# Reading a nanobody interface on a TfoX N-terminal domain

A phenylalanine sits in a loop beside a patch of β-strands, and three parts of a nanobody gather around it. It belongs to our target, a TfoX N-terminal domain-containing protein from unclassified Candidatus Omnitrophota, of which we may have just one domain. Every structure and every effect on binding here is a computed estimate, and none has been measured.

The target: MDKTGFLEYVLSDAMHGINGVTARAMFGAYGLYKDGLVFGIVDDEQLYLKVGSTNISQYRSRQSHPLTYEGKNKKEIALPYWEVPIDVLEDRELLAEWIEKAVQISRNPKKAKK

The starting nanobody: QVQLVESGGGLVQAGGSLTLSCVASGRTSSINIMGWFRQAPGKEREFVAAINLEYDIPNYADSVKGRFTISRDDAKNTVYLQMNSLKPEETAVYYCAASRLELWSSDPSDYNYWGQGTQVTVSS

Predicted starting complex, target first:
Amino acid sequence: MDKTGFLEYVLSDAMHGINGVTARAMFGAYGLYKDGLVFGIVDDEQLYLKVGSTNISQYRSRQSHPLTYEGKNKKEIALPYWEVPIDVLEDRELLAEWIEKAVQISRNPKKAKK
Amino acid sequence: QVQLVESGGGLVQAGGSLTLSCVASGRTSSINIMGWFRQAPGKEREFVAAINLEYDIPNYADSVKGRFTISRDDAKNTVYLQMNSLKPEETAVYYCAASRLELWSSDPSDYNYWGQGTQVTVSS
């Protein structure tokens, strides 16, 4: 499945019935937003969702991992977006629950940073 | 609102180097991405580089990877574009741009604020 086909599957099938989702291109990947709030990333035919203290345990229990990119000075930076396991991706109701938690993290951020 | 002011443009010989600066002022707390686009005569504005300010992660157009470096000075709300090994085809007006999106984009329509541009001319 190519990048466009996987994104379409995510938006049209896996996230069926979730309103207000948009995707924005970011260098061969896509940022996913609900009502203007970022909640996920599609990269390399994988879905990643925003993770915080309230939901990280469900990712760790499934041995998921964070998305990483190369940062300044060629350091790898782990983003707070973790891979959705295939069993969750293929379960619309469970995926919707995980997405709702990701959106809530964006809706109520602790903006202690800069 | 947010104002972006570029500086550092000018004339340079092919193979030379130049550093562009962009200072952001105003309501800068809403900005998550700063970057650079360029527009040569008769061409569309094209993405050059951007940096996500929260994660400090840069992204580059393929044509400039390895030669250009985007960086920032957090204390000064300033982003820099170090351009090395410049080619004559990189002659263009270079624009600083900023976005409220949390993740970076190569699409100019996703950028909310734009500078006036600074001319870079690379002579052969």
């Amino acid at each position: 499945m190519d990048k466009t086909g996987f994104l379409e599957y995510v938006l049209s099938d896996a996230m069926h019935g979730i309103n207000g989702v948009t995707a924005r291109a970011m260098f061969g990947a896509y940022g996913l937003y609900k009502d203007g709030l970022v909640f996920g990333i599609v990269d390399d035919e994988q879905l990643y969702l925003k993770v915080g203290s309230t939901n990280i345990s469900q990712y760790r229990s499934r041995q998921s991992h964070p998305l990483t990119y190369e940062g300044k000075n060629k350091k790898e930076i782990a983003l707070p977006y973790w891979e959705v396991p295939i069993d969750v991706l293929e379960d619309r109701e469970l995926l919707a629950e995980w997405i709702e938690k990701a959106v809530q993290i964006s809706r109520n951020p602790k903006k202690a940073k800069k | 609102q947010v104002q972006l002011v570029e500086s550092g443009g000018g004339l340079v010989q092919a193979g030379g180097s130049l550093t562009l600066s962009c200072v952001a002022s105003g309501r800068t707390s809403s900005i998550n991405i700063m970057g650079w686009f360029r527009q040569a005569p008769g061409k569309e504005r094209e993405f050059v580089a951007a940096i996500n300010l929260e994660y400090d992660i840069p992204n580059y157009a393929d044509s400039v990877k390895g030669r250009f470096t985007i960086s920032r000075d957090d204390a000064k709300n300033t982003v820099y574009l170090q351009m090395n090994s410049l080619k004559p085809e990189e002659t263009a007006v270079y624009y600083c741009a900023a976005s409220r999106l949390e993740l970076w984009s190569s699409d100019p329509s996703d950028y909310n604020y734009w500078g006036q541009g600074t001319q870079v001319t690379v002579s052969s």

Numbering runs sequentially along each chain, with no antibody scheme. The phenylalanine is the target's Phe27, met by the binder's framework Phe47, Asn59 in CDR2, and Trp104 and Ser106 in CDR3. Each step mutates the best design so far, which we call the parent.

## 1. Leucine 103 to methionine

Mutating leucine 103 to methionine gives a predicted loss. In the parent, this CDR3 leucine nestles against the target's Met26, Val38 and Ile41; with methionine, the binder cannot be placed reliably. Both side chains are hydrophobic, so the patch may prefer leucine's compact, branched shape.

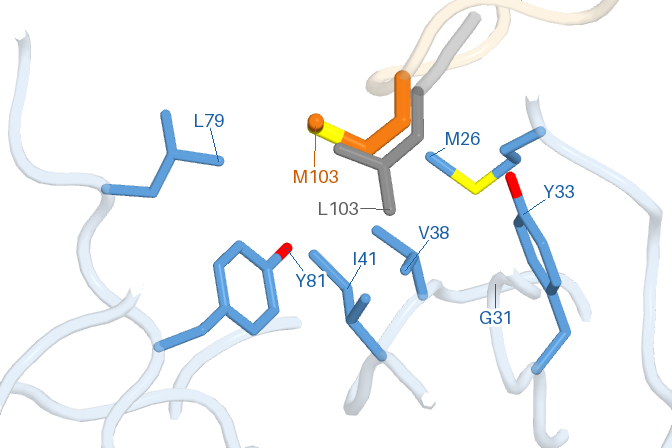
Leucine 103 to methionine near the target's Met26, Val38 and Ile41, with the old side chain gray, the new one orange and target residues blue. These views use one predicted model apiece and draw its polar contacts as dashes; the text goes by what most predictions agree on, which may be fewer bonds.

## 2. Aspartate 56 to tyrosine, asparagine 59 to phenylalanine

In CDR2, aspartate 56 to tyrosine with asparagine 59 to phenylalanine leaves predicted binding about level. Asp56 only grazes the target's Gly71 and Lys72, and tyrosine finds no lasting partner. Phe59 meets the target's Phe27 just as asparagine does, while the binder's Glu54 leaves the target's Lys113. We keep the parent.

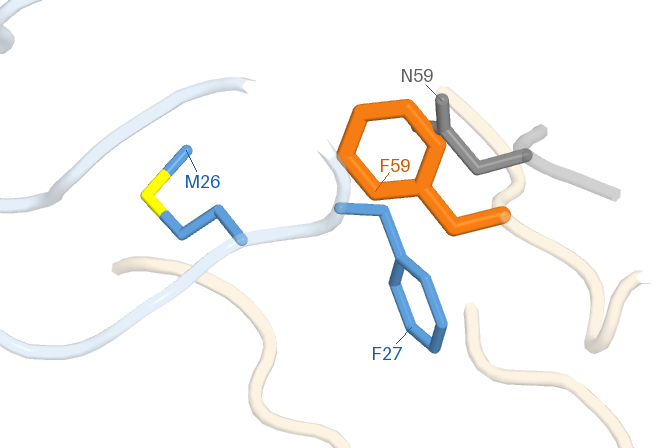
Asparagine 59 to phenylalanine, beside the target's Met26 and Phe27.

## 3. Tyrosine 55 to phenylalanine, asparagine 59 to lysine

Tyrosine 55 to phenylalanine and asparagine 59 to lysine together bring a predicted gain, and this becomes the parent. Phe55 retains the contacts with the target's Leu79 and Pro80, nonpolar partners with little use for a hydroxyl. The longer Lys59 keeps the target's Phe27 and also reaches Tyr69, perhaps laying its hydrocarbon stem along the rings. The binder's Glu54 again leaves Lys113. Either mutation could be responsible.

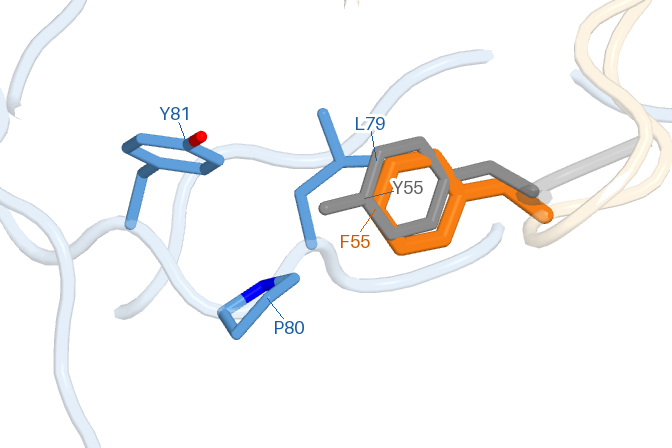
Tyrosine 55 to phenylalanine, with the target's Leu79, Pro80 and Tyr81.

## 4. Lysine 59 to asparagine, leucine 101 to phenylalanine

A large predicted loss follows lysine 59 to asparagine with leucine 101 to phenylalanine. The parent's Lys59 touches the target's Phe27 and Tyr69, and its CDR3 Leu101 touches Arg24 and Tyr33; the mutant has no dependable placement. Since the starting design accommodates Asn59, crowding by the new ring is plausible, though not isolated.

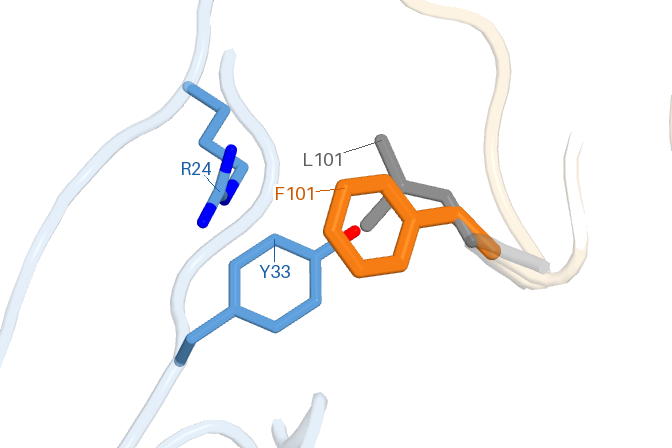
Leucine 101 to phenylalanine, next to the target's Arg24 and Tyr33.

## 5. Proline 58 to threonine

Proline 58 to threonine, alone, produces a large predicted loss. This CDR2 proline rests on the target's Gly71, and without it no convincing complex emerges. Glycine lets a ring approach the backbone closely, and proline may also hold CDR2 in shape.

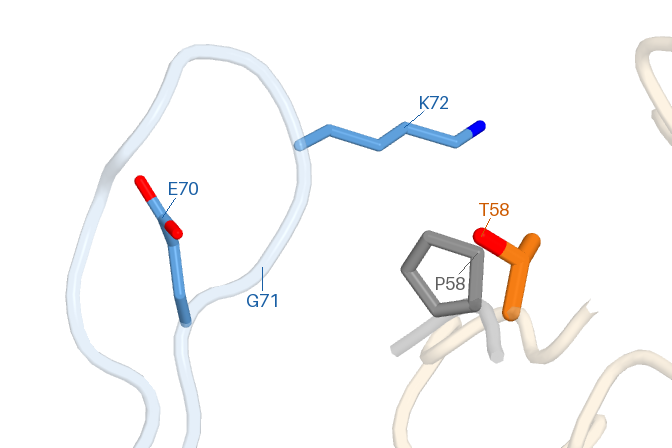
Proline 58 to threonine, opposite the target's Glu70, Gly71 and Lys72.

## 6. Phenylalanine 55 to methionine, isoleucine 57 to histidine

With phenylalanine 55 to methionine and isoleucine 57 to histidine, the predicted loss is large. In the parent, Phe55 covers the target's Leu79 and Pro80, and Ile57 lies against Tyr69 and Ile77. The mutant's position is uncertain. Removing a ring and adding polarity could each spoil this largely nonpolar contact.

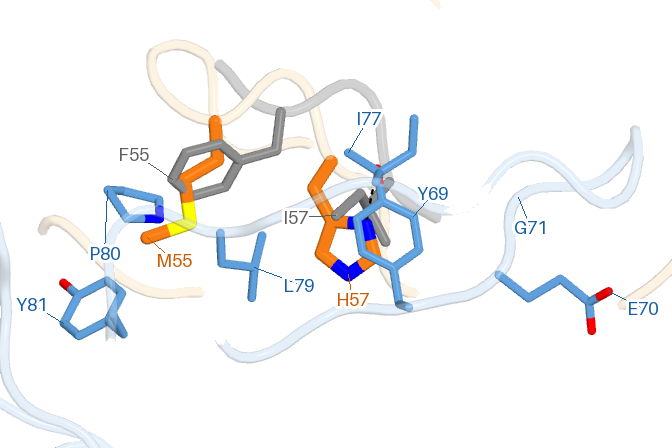
Phenylalanine 55 to methionine and isoleucine 57 to histidine, near the target's Tyr69, Ile77, Leu79 and Pro80.

## 7. Serine 106 to tryptophan

Serine 106 to tryptophan makes little predicted difference, so the parent stays. Small or large, this CDR3 side chain touches the target's Phe27. There seems to be room here, but the bulk finds no additional partner.

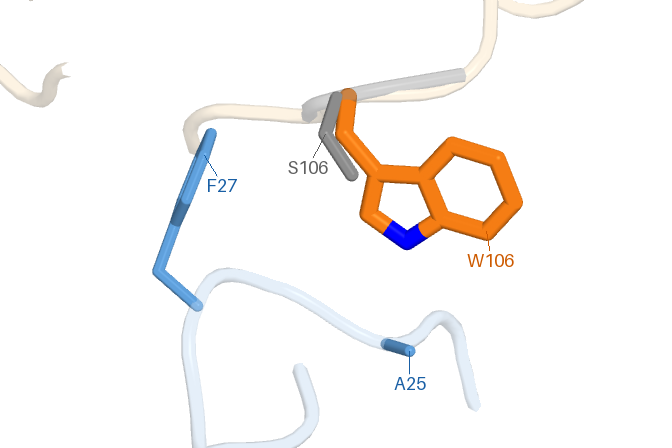
Serine 106 to tryptophan, by the target's Ala25 and Phe27.

## 8. Serine 105 to lysine

Next door, serine 105 to lysine causes a large predicted loss. The serine merely brushes the target's Ala25 and Phe27, yet lysine leaves the binding arrangement unresolved. Those light contacts explain little; space may be tight, or the charge unwelcome near the target's Arg24.

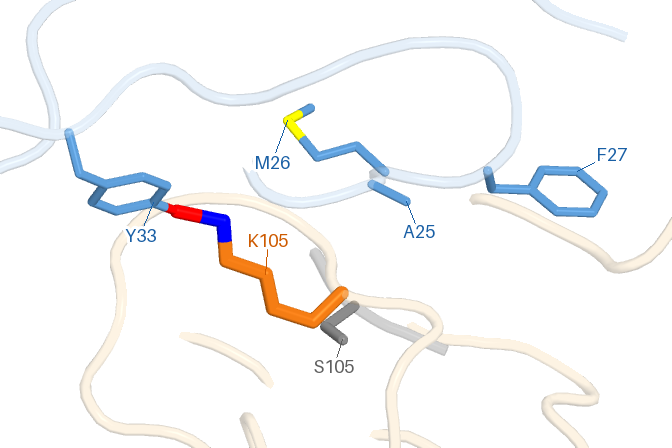
Serine 105 to lysine, with the target's Ala25, Met26, Phe27 and Tyr33.

## 9. Phenylalanine 55 to tyrosine, proline 58 to tyrosine

Combining phenylalanine 55 to tyrosine with proline 58 to tyrosine yields a predicted loss. Tyr55 still meets the target's Leu79 and Pro80, but Tyr58 gives up Gly71 and only skims Lys72. The binder's Leu101 also leaves the target's Arg24. Two hydrogen bonds appear, from the binder's Glu102 to the target's Tyr81 and from Trp104 to the Met26 backbone, apparently without compensating.

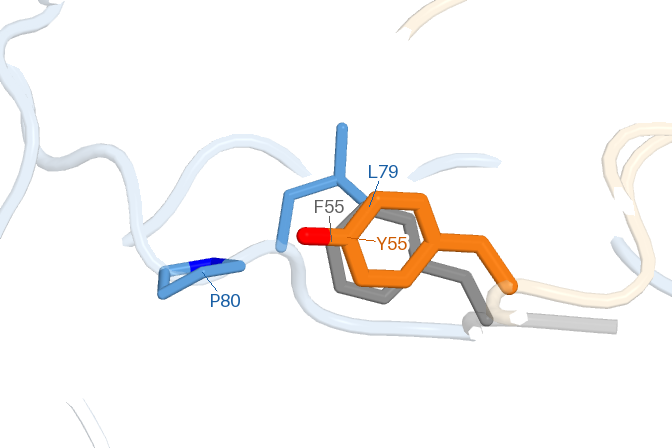
Phenylalanine 55 to tyrosine, against the target's Leu79 and Pro80.

## 10. Tryptophan 104 to histidine

Tryptophan 104 to histidine is a large predicted loss. This CDR3 tryptophan spans the target's Met26, Phe27, Tyr69 and Leu79. Histidine gives no trustworthy complex, probably because its smaller, more polar ring cannot cover that broad surface.

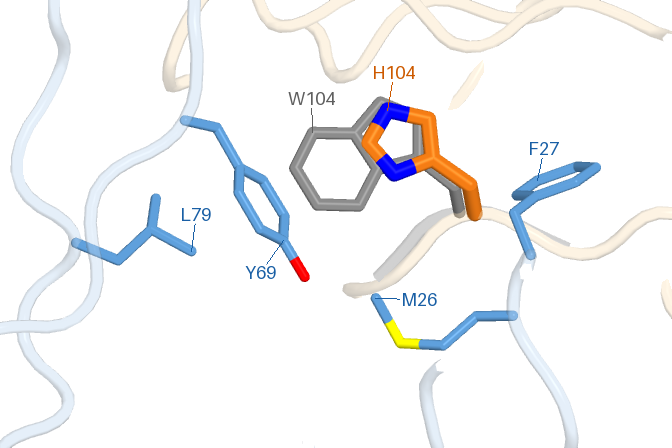
Tryptophan 104 to histidine, among the target's Met26, Phe27, Tyr69 and Leu79.

## 11. Serine 29 to aspartate, proline 58 to threonine

Serine 29 to aspartate, paired with proline 58 to threonine, ends in a large predicted loss. The parent has a backbone hydrogen bond from Ser29 in CDR1 to the target's Lys111, and Pro58 on Gly71; the mutant cannot be positioned with confidence. Threonine alone does as much in step 5, so we learn little about aspartate.

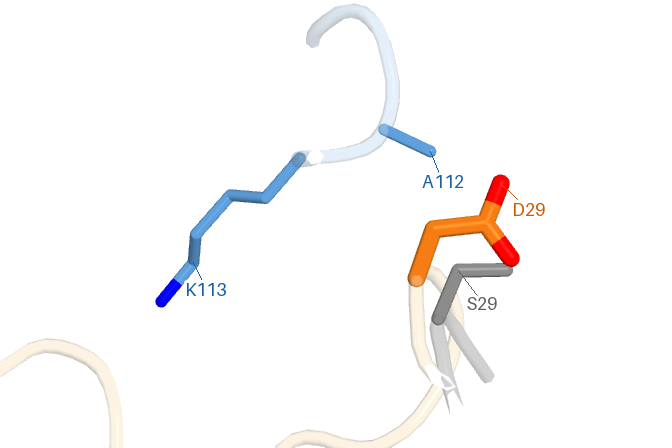
Serine 29 to aspartate, near the target's Ala112 and Lys113.

## 12. Serine 29 to aspartate, leucine 101 to glutamine

Serine 29 to aspartate, paired with leucine 101 to glutamine, delivers a predicted gain, and both carry forward. Asp29 loses the bond to the target's Lys111 and has no persistent contact. Gln101 trades leucine's packing against the target's Arg24 and Tyr33 for a hydrogen bond to Arg24. An amide oxygen suits arginine, which offers a likely explanation, although aspartate may contribute.

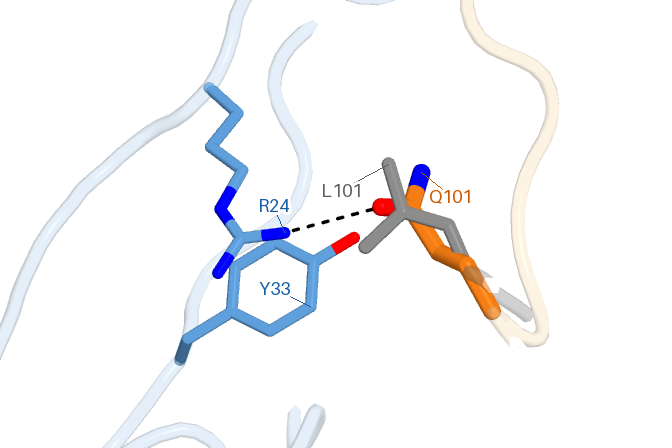
Leucine 101 to glutamine, facing the target's Arg24 and Tyr33.

## 13. Asparagine 32 to lysine, leucine 103 to isoleucine

We see a large predicted loss from asparagine 32 to lysine with leucine 103 to isoleucine. Asn32, in CDR1, has no regular partner, whereas Leu103 fits against the target's Met26, Val38 and Ile41. No credible arrangement remains. Isoleucine branches closer to the backbone and may fit poorly, but lysine cannot be excluded.

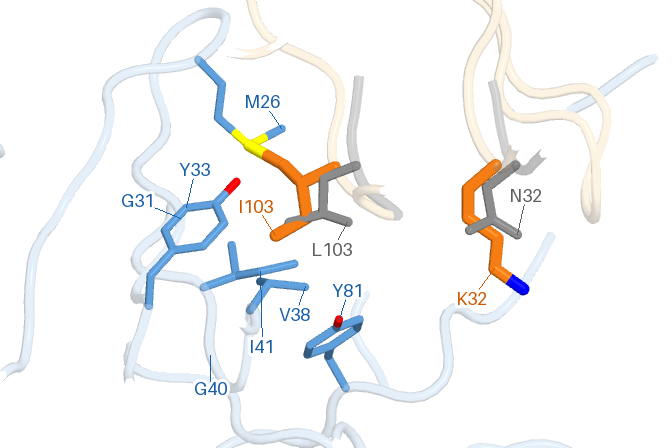
Leucine 103 to isoleucine and asparagine 32 to lysine, with the target's Met26, Val38 and Ile41.

## 14. Isoleucine 33 to leucine

Isoleucine 33 to leucine, in the binder's CDR1, gives a predicted gain and a new parent. Neither side chain consistently touches the target, so contacts do not explain it. Leucine might support the binding loops better from within.

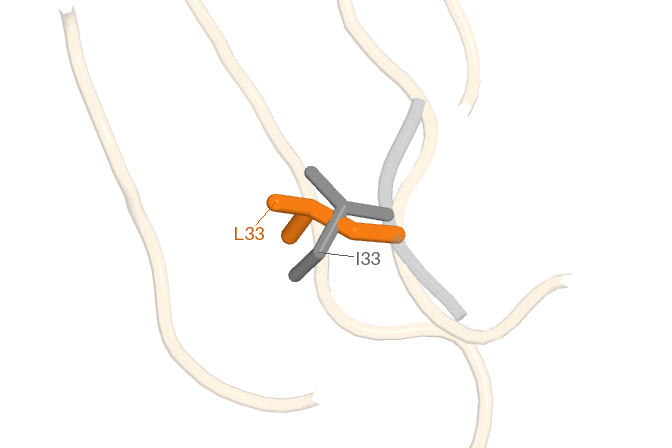
Isoleucine 33 to leucine, with no target residue close enough to draw.

## 15. Leucine 103 to isoleucine, serine 106 to glycine

For leucine 103 to isoleucine with serine 106 to glycine, the predicted loss is large. Ile103 keeps the target's Met26 and Ile41 but exchanges Val38 for Tyr81, and Gly106 scarcely reaches Phe27. The binder moves: its Pro58 leaves Gly71 and its Trp104 leaves Met26. New contacts join its Phe55, Gln101 and Asp110 to the target's Ile77, Val38 and Tyr33, respectively, the last a hydrogen bond. Altered branching or a looser loop could be the cause.

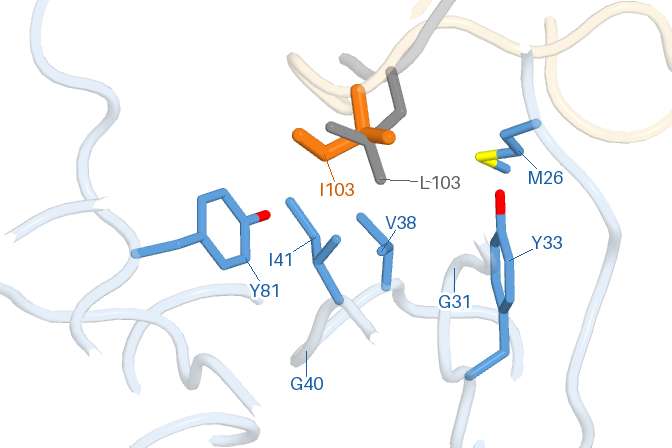
Leucine 103 to isoleucine, amid the target's Met26, Val38, Ile41 and Tyr81.

## 16. Phenylalanine 55 to threonine

Phenylalanine 55 to threonine also brings a large predicted loss. Threonine abandons the target's Leu79 and Pro80 for Ile77, and the binder settles differently. Its Gln101 gains contact with the target's Val38 and a hydrogen bond to Tyr33, but its Pro58, Trp104 and Ser106 part from Gly71, Met26 and Phe27, respectively. The ring at 55 seems to help seat both loops.

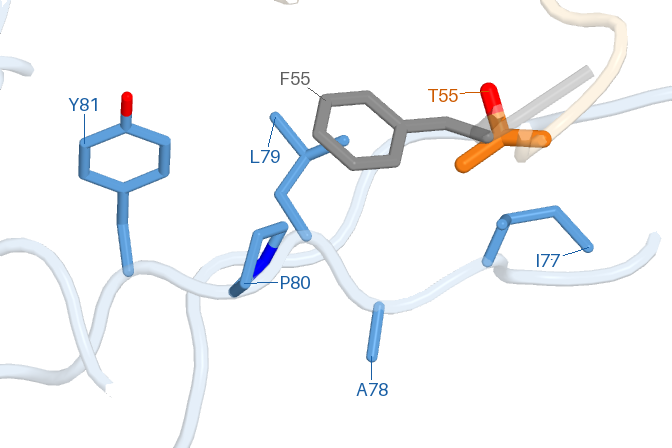
Phenylalanine 55 to threonine, alongside the target's Ile77, Leu79 and Pro80.

## 17. Tryptophan 104 to tyrosine, serine 106 to valine

Tryptophan 104 to tyrosine plus serine 106 to valine results in a large predicted loss. The parent's Trp104 bridges the target's Met26, Phe27, Tyr69 and Leu79, with Ser106 also on Phe27; the mutant finds no clear seat. Because 106 tolerates tryptophan, the smaller ring at 104 is the likelier cause, though valine is untested alone.

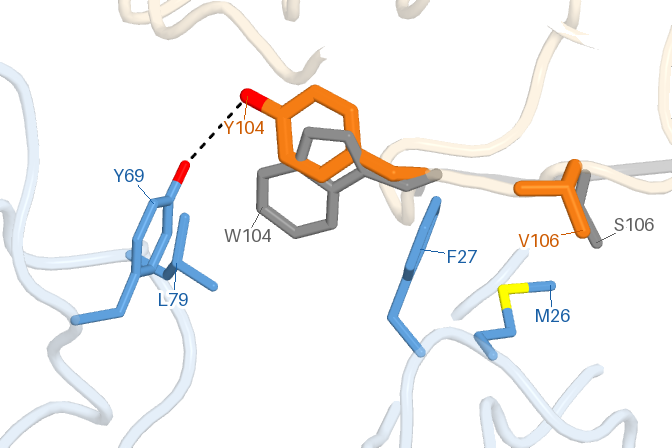
Tryptophan 104 to tyrosine and serine 106 to valine, near the target's Met26, Phe27, Tyr69 and Leu79.

## 18. Tryptophan 104 to phenylalanine, serine 105 to histidine

Tryptophan 104 to phenylalanine and serine 105 to histidine amount to a large predicted loss. Of tryptophan's target partners, Phe104 keeps only Phe27. Where serine grazes Phe27, His105 leans on the target's Arg24 and hydrogen-bonds to Tyr33 and the Ala25 backbone. The binder's Glu102 loses its packing with the target's Tyr81. The new polar contacts seemingly cannot replace the lost coverage.

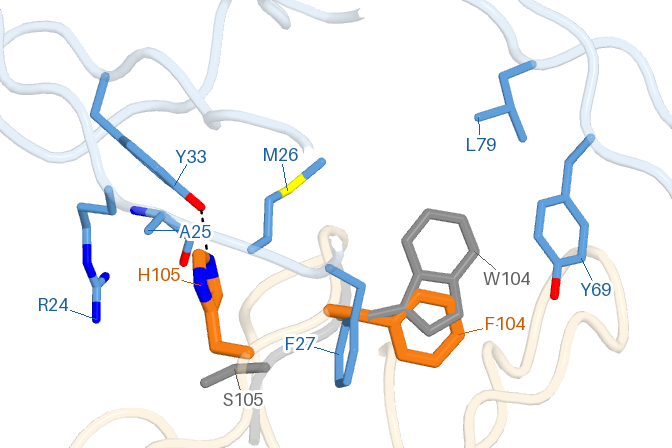
Tryptophan 104 to phenylalanine and serine 105 to histidine, with the target's Arg24, Ala25, Phe27 and Tyr33.

## What this target wants

The best design comes from step 14 and carries Asp29, Leu33, Phe55, Lys59 and Gln101. It shows a large predicted gain over the start, with moderate confidence in the modelled interface.

Its sequence: QVQLVESGGGLVQAGGSLTLSCVASGRTDSINLMGWFRQAPGKEREFVAAINLEFDIPKYADSVKGRFTISRDDAKNTVYLQMNSLKPEETAVYYCAASRQELWSSDPSDYNYWGQGTQVTVSS

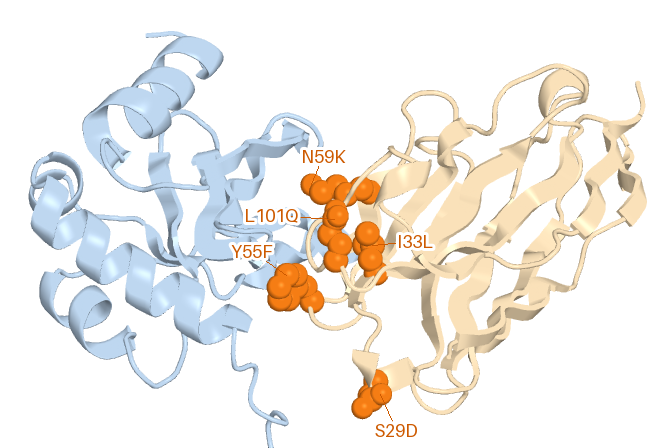
The final complex, target pale blue and binder pale orange, with side chains that differ from the start as orange spheres.

The predictions favor a closely fitted hydrophobic center in CDR3: tryptophan at 104 across the target's Met26, Phe27, Tyr69 and Leu79, and leucine at 103 against Met26, Val38 and Ile41. In CDR2, they favor an aromatic ring at 55 over the target's Leu79 and Pro80, and proline at 58 on Gly71. With less direct evidence, they support isoleucine at 57 against Tyr69 and Ile77, and lysine at 59 reaching Phe27 and Tyr69.

Polar partners complete the modelled interface. The binder's Gln101 hydrogen-bonds to the target's Arg24, and its Glu102, never mutated, forms a salt bridge with Lys50 and a hydrogen bond with Tyr81. Away from the target, leucine is favored at the binder's position 33.

The predictions argue against smaller rings at 104, reshaping 103, losing the ring at 55 or the proline at 58, and lysine at 105. Extra bulk at 106 earns nothing evident, and new hydrogen bonds are not expected to pay when they come at the expense of the central packing.